Designing a minibinder for a NusA N-terminal domain-containing protein

The target is a NusA N-terminal domain-containing protein from uncultured Oscillibacter sp.

Target sequence: MRGKKQKEPAGMNPAEIFAALELLEKERGIPQTFMMEKIIQAITTAYKRDHEGVENVIVDVDEEHQDLKMFVQKNVVDEEDYVDPPNEMTLEEAKAVSARYEIGDVVNIPVDKMEFGRIAAGNGKQVIIQGLREAERGMVYDEFNSKQHEILTGVVTRVDPR

Starting binder: SSSEEDEERVAFRAFVMILMAIALLGPNADVTVTMRRVGDNLEVEHVLRNLLNPDAPPFRFRRSSSISDEELDRVKDEFMRGVAELREELAQ

Modelled complex:
């Protein structure tokens, strides 16, 4: 069954982010882990903005397999204590996922990689530029700020211009 | 659906292109990449500006193409040529 997709098209592969960060490190001397953390912070912040009430979002970085996985974390609570649906899951709901879950556990709910890509495209430019400013302090910051009074335009990727 | 997958694929490709452009150009360039689906077509606009020389005309590219991996690769290649030209200009 797995052999049916031996050649996947390029495009939605997180490995491309790792390749771009490697290029950034080569060209600008900025550690890949530094920029990855900035990208993750922007993506999780943007996800919370787009999903009212969600407070706990993580991204698991797998450098060995060049993969990124995003999760919303929910606390398992008793039904009587269930007051915060974006961040909580009842014990009954949790046991439907796995019988091993108990009250007080955290359940990781995977976020679709397609949504990850959209969020990254919408927010990534500003975060990368800010990270560059922080890493290339001094001369680059002074010259850039003194010659630029408006925010640099970010990536605009639109499905529907509404 | 297939339409939503196309939109997400386009968005991700645009993000990677911006990462590569920032790596090669640094903070003294302004890069705008717009890719959006209109029906069965992909509308693309790239604008690359030299922030150290505001009198220089920007590198501008606009294209309408089908959504396919081949066309997305062509869009990337065209974008990267503009990046290389601006990088040479910034180095002077």
């Amino acid at each position: 069954m797995r052999g049916k997709k031996q050649k996947e098209p390029a495009g939605m592969n997180p490995a491309e982010i790792f390749a771009a960060l490697e290029l950034l490190e080569k060209e600008r001397g900025i550690p890949q882990t530094f920029m990855m953390e900035k990208i993750i912070q922007a993506i999780t912040t943007a996800y919370k903005r787009d999903h009212e009430g969600v407070e706990n979002v993580i991204v698991d970085v797998d450098e060995e397999h060049q993969d990124l996985k995003m999760f919303v974390q929910k606390n398992v609570v008793d039904e009587e204590d269930y007051v915060d649906p974006p961040n909580e899951m009842t014990l009954e709901e949790a046991k439907a996922v796995s019988a091993r879950y108990e009250i007080g556990d955290v359940v990781n709910i995977p976020v679709d990689k397609m949504e990850f890509g959209r969020i990254a495209a919408g927010n990534g430019k500003q975060v990368i530029i800010q990270g560059l400013r922080e890493a290339e302090r001094g001369m680059v910051y002074d010259e850039f700020n003194s010659k630029q009074h408006e925010i640099l335009t970010g990536v605009v990727t639109r499905v529907d211009p509404r | 659906s297939s339409s939503e997958e196309d939109e997400e694929r386009v968005a991700f490709r645009a993000f990677v292109m911006i990462l590569m452009a920032i790596a090669l150009l640094g903070p003294n360039a302004d890069v705008t990449v717009t890719m959006r689906r209109v029906g069965d077509n992909l509308e693309v606009e790239h604008v690359l500006r030299n922030l150290l020389n505001p009198d220089a005309p920007p590198f501008r590219f606009r294209r309408s193409s089908s959504i396919s991996d081949e066309e997305l690769d062509r869009v990337k290649d065209e974008f990267m040529r503009g990046v290389a030209e601006l990088r040479e200009e910034l180095a002077q």

All structures and binding outcomes here come from computation, not measurement.

1. What does E8R+R37A+D69N do to the starting binder, the first reference? In binder helix 1, E8 touches target M114 and hydrogen-bonds to target R118's backbone; binder R37 and D69 make little or no contact. Prediction: Computed binding goes down, and the mutations are dropped. No reliable pose emerges, though reversing the charge beside target R118 may cause repulsion.

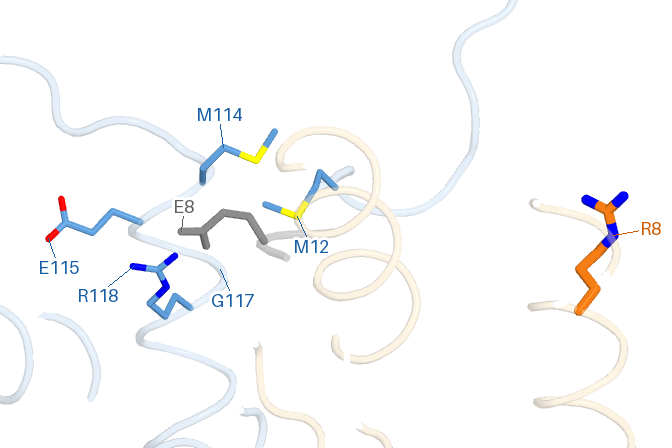
E8R overlaid on the earlier pose near target M114 and R118, with the old side chain gray, the new orange and target residues blue. In every panel, a dashed line is a polar contact in that particular model; a bond that most other predictions lack is treated as absent in the text.

2. How does V16I+I18L+H46L fare? Binder V16 and I18, in helix 1, touch target E16 and K125 respectively; binder H46, in strand 2, has no stable contact. Prediction: Predicted binding is much stronger, making this the reference. The binder shifts, its I16 also reaches target I17, and its L18 stays against target K125. Better hydrophobic fit may contribute, but no mutation can be credited alone.

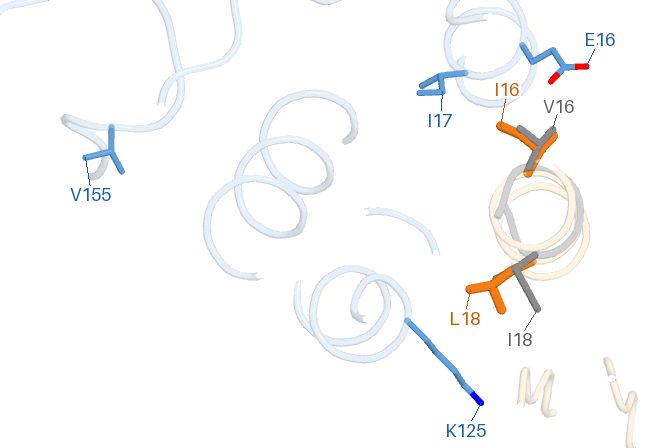
V16I+I18L with target E16, I17 and K125.

3. What follows from E8Y+F15V+E70L? Binder E8 meets target M114 and R118, while binder F15, in helix 1, lies against target I39, A120, A121, G124 and I128. Binder E70 has no regular partner. Prediction: Computed binding drops sharply, so the reference stays. In a shifted pose, binder V15 touches only target K125, and binder Y8 lacks the backbone hydrogen bond. Valine is probably too small for that hydrophobic patch.

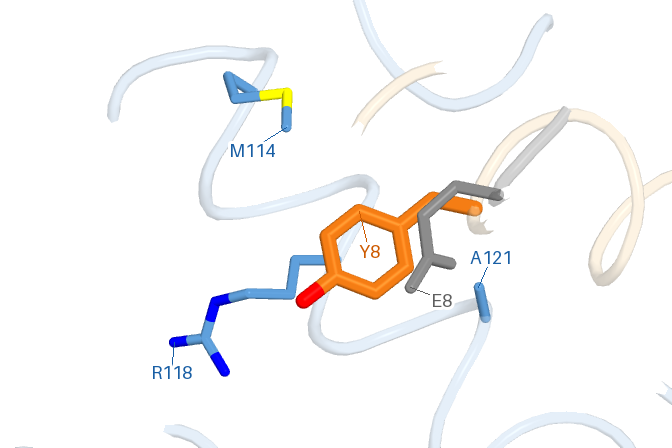
E8Y near target M114 and R118, with the old binder overlaid on the new pose.

4. Does M20R+F59R help or hurt? Binder M20, in helix 1, touches target L23; binder F59, in strand 3, makes no lasting contact. Prediction: The pair is expected to enhance affinity and joins the reference. Binder R20 still meets target L23, plausibly through its aliphatic stem, and binder F12 gains target F116. These contacts do not reveal which mutation matters.

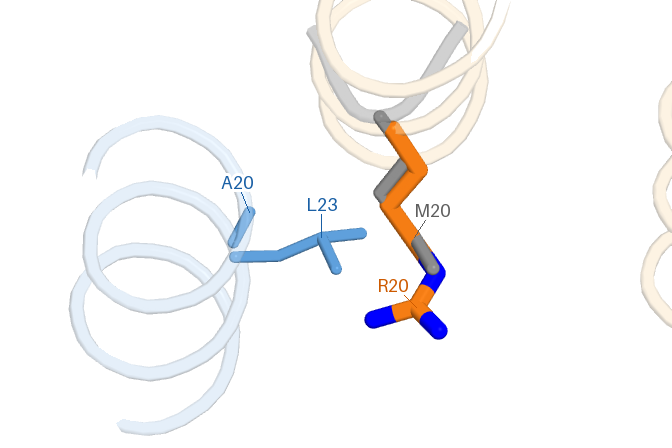
M20R with target A20 and L23.

5. What about P27Y+N28D+K76H? Binder loop residues P27 and N28 and helix 2 residue K76 all lack consistent target contacts. Prediction: Computed binding goes up, and this design becomes the reference. Binder Y27 lies against target I129, L132, R133 and E136, hydrogen-bonding to the last. Its ring and hydroxyl suit this partly hydrophobic, partly charged surface, a plausible contribution that is not tested separately.

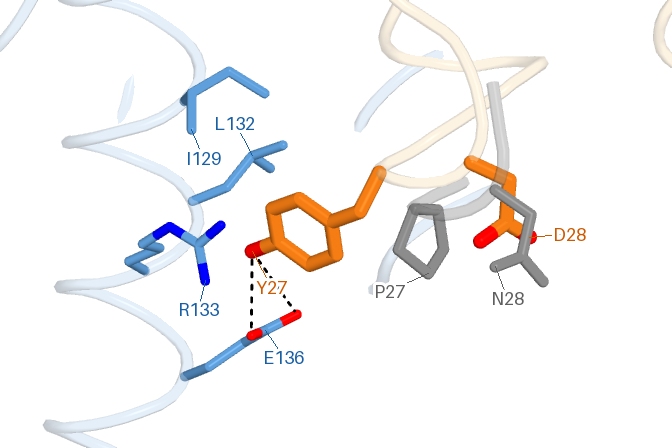
P27Y+N28D with target I129, L132, R133 and E136.

6. How does F15Y+Y27K+R87H compare? Binder F15 sits among target I39, F116, I119, A120 and I128, binder Y27 bonds to target E136, and binder R87, in helix 2, forms a salt bridge with target E27. Prediction: Predicted binding is far weaker; the reference holds. Binder Y15 loses target I39, binder K27 only grazes the target, and the salt bridge disappears. Any of these losses could matter.

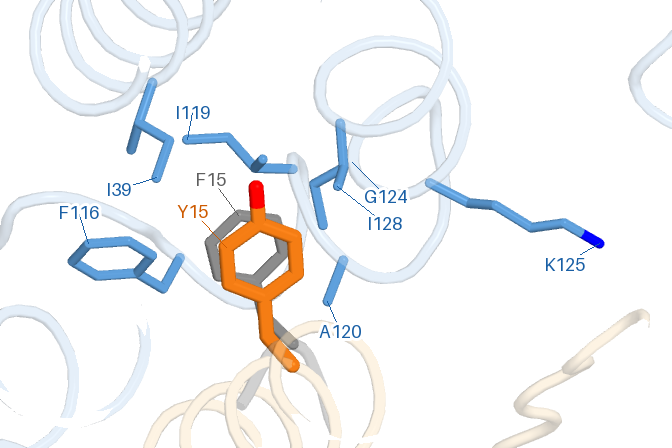
F15Y with target I39, F116, I119, A120 and I128.

7. What happens with A11I+R13L+L18Y in helix 1? Binder A11 touches target F116, binder R13 brushes target E16, and binder L18 meets target G124, K125 and I128. Prediction: The set is expected to reduce affinity greatly and is discarded. The binder moves: its I11 switches to target A121, its Y18 keeps only target K125, and its F15 loses target I39. Added bulk may unseat the helix.

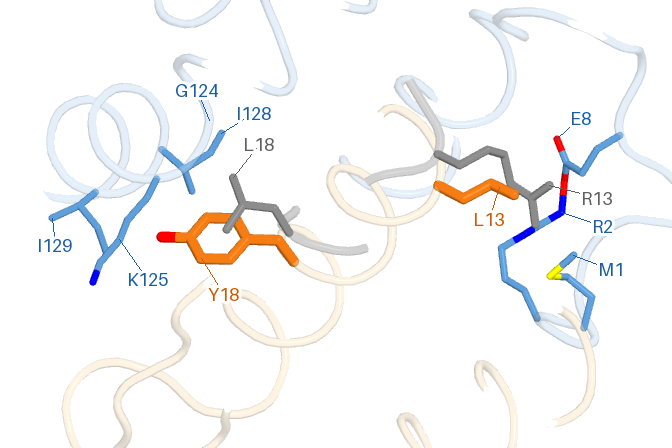
R13L+L18Y with target residues including G124, K125 and I128.

8. Where does F12S+M35F+D69M lead? Binder F12, in helix 1, spans target M12, N13, E16, I17 and F116. Binder M35 skims target A121, and binder D69 touches target A10. Prediction: Computed binding falls steeply, leaving the reference unchanged. The pose shifts, and although binder F35 settles against target A121, binder S12 contacts only target M12. Its new hydrogen bond there probably cannot replace the ring's broad packing.

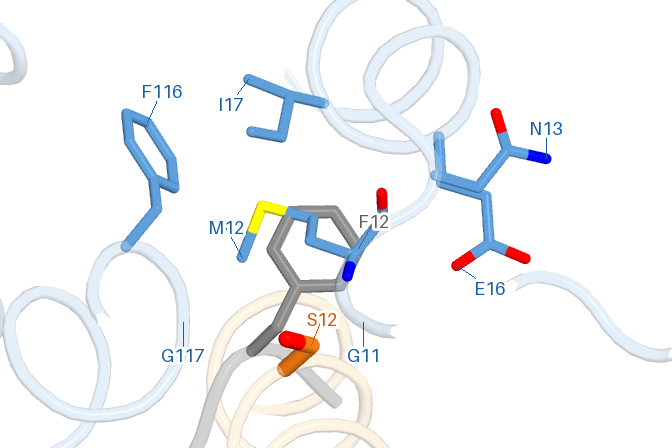
F12S with target M12, N13, E16, I17 and F116.

9. What does E4A+A23I+L24A do in helix 1? Binder E4 grazes target K113. Binder A23 and L24 together cover target L23, L24 and E27, and both backbones hydrogen-bond to target R28. Prediction: Predicted binding is much weaker, so none is kept. Binder I23 trades target L23 for A20, while binder A24 scarcely reaches the target. Crowding at one position and lost packing at the next may be responsible.

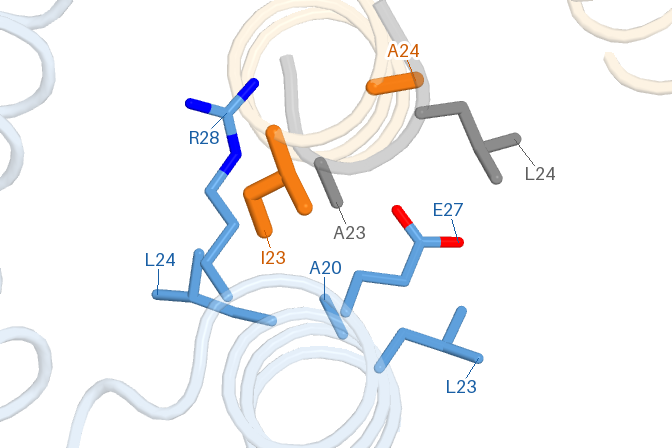
A23I+L24A with target A20, L23, L24, E27 and R28.

10. How does F12I+I16Y+A23V turn out? Binder F12 and I16 share target E16 and I17, and binder A23 sits against target L23 and L24. Prediction: Computed binding goes far down, and the reference remains. With no dependable pose, contacts cannot explain the result.

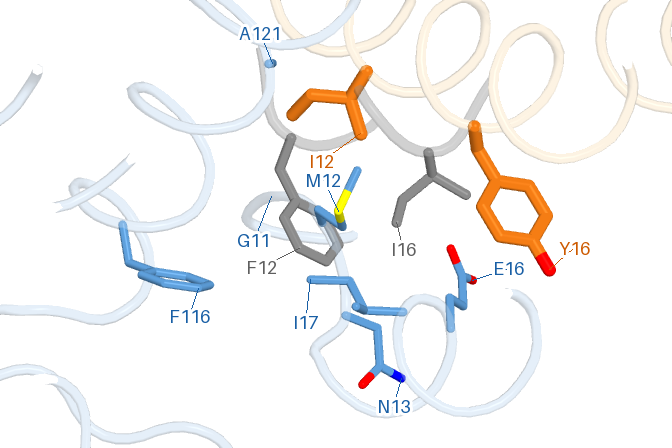
F12I+I16Y with target M12, E16, I17 and F116.

11. What is the effect of E8V+F12L? Binder E8 now touches target K113 and hydrogen-bonds to the backbone of target F116, a residue also among binder F12's partners. Prediction: The pair is expected to reduce affinity substantially and is dropped. Binder V8 meets target M114 without that bond, and binder L12 reaches only target M12 and G117. As with serine and isoleucine, leucine may be a poor substitute for the ring.

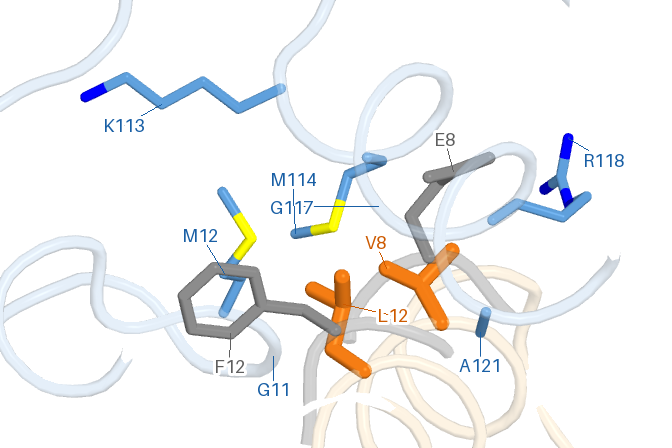
E8V+F12L with target M12, K113, M114 and G117.

12. Which way does E4Y+E8F+L24M go? Binder E4 and E8 lie by target K113, and binder L24 rests on target L23 and E27. Prediction: Predicted binding is weaker; the reference stands. Both new rings reach target M114, but binder F12 and F15 lose target F116, and binder M24 makes only glancing contact. The new packing apparently fails to offset these losses and the missing hydrogen bonds.

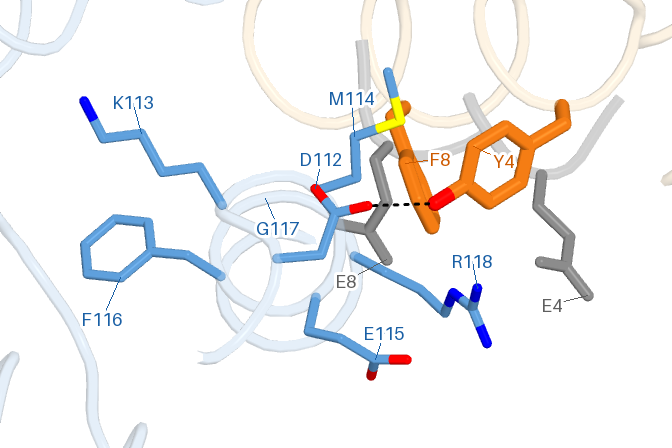
E4Y+E8F with target K113, M114, F116 and R118.

13. What comes of R9Q+A11F+R13N in helix 1? Binder R9 touches target G11, binder A11 meets target F116, and binder R13 skims target E16. Prediction: Computed binding declines sharply, and the design is set aside. Binder Q9 retains its contact, but the pose changes: binder F11 meets target R118 and A121, while binder F15 loses target F116 and I119. As with A11I, a larger residue may displace the helix.

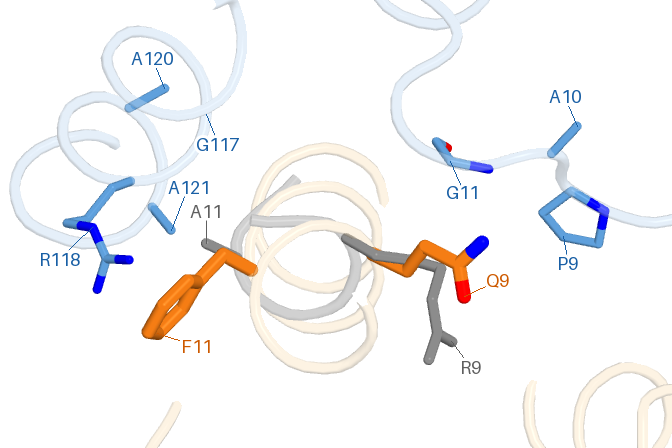
R9Q+A11F with target G11, R118 and A121.

14. How does R20K+A23M+L24M perform? All three original binder residues touch target L23. Prediction: Predicted binding is far weaker, so the reference is retained. The pose is too uncertain to interpret, though methionine, like isoleucine and valine, may be too large for binder position 23.

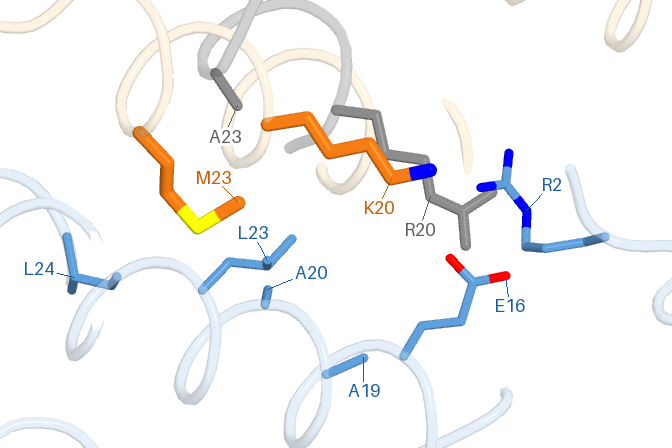
R20K+A23M with target A20, L23 and L24.

15. What does E4A+L24F+L25F change? In helix 1, binder E4 and L25 graze target K113 and R28 respectively, while binder L24 engages target L23, E27 and R28. Prediction: These mutations are expected to reduce affinity and are not kept. Binder F24 preserves the packing but loses its backbone hydrogen bond to target R28, and binder F25 gains nothing. The rings may disturb how the helix end sits.

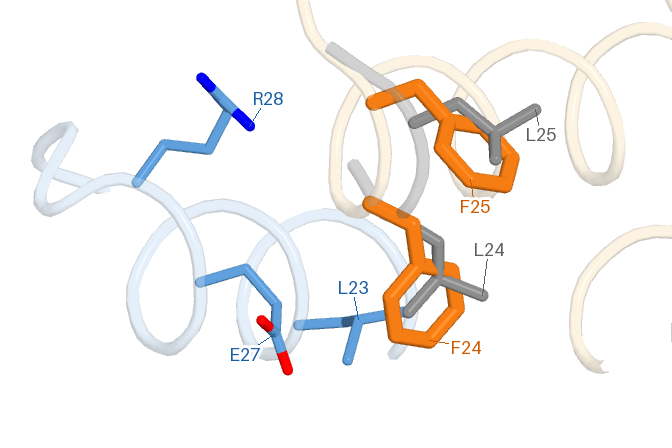
L24F+L25F with target L23, E27 and R28.

Design 5 is the best overall, carrying V16I+I18L+M20R+P27Y+N28D+H46L+F59R+K76H. Its interface is confidently modelled, and its predicted binding is much stronger than the starting binder's.

Final binder: SSSEEDEERVAFRAFIMLLRAIALLGYDADVTVTMRRVGDNLEVELVLRNLLNPDAPPRRFRRSSSISDEELDRVHDEFMRGVAELREELAQ

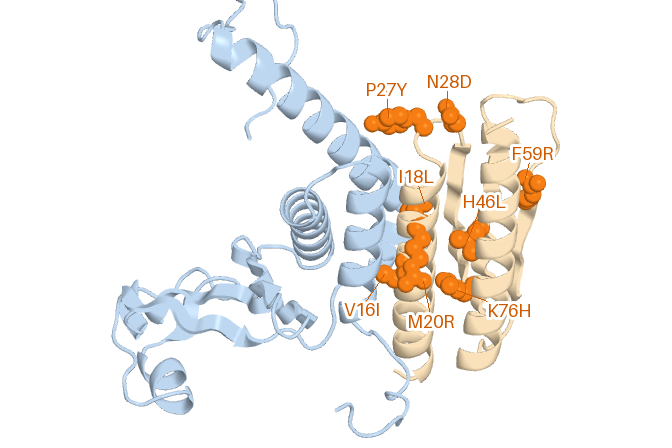
The final complex, with the target pale blue, the binder pale orange and side chains that differ from the start as orange spheres.

The predictions favor a binder helix with a closely fitted hydrophobic face. Phenylalanines at binder positions 12 and 15 cover target I17, I39, F116 and I119, supported by aliphatic side chains at binder positions 16, 18, 19, 22 and 24. Binder Y27 extends the interface to target L132 and E136. The favored polar contacts pair binder E8 with the target backbone, binder D30 with target K125, and binder R87 with target E27.

The predictions also favor keeping alanine at binder positions 11 and 23. They argue against replacing binder E8, F12, F15 or L24, or putting a bulky ring at binder position 18. Because every design changes several residues together, these preferences for individual positions remain inferences.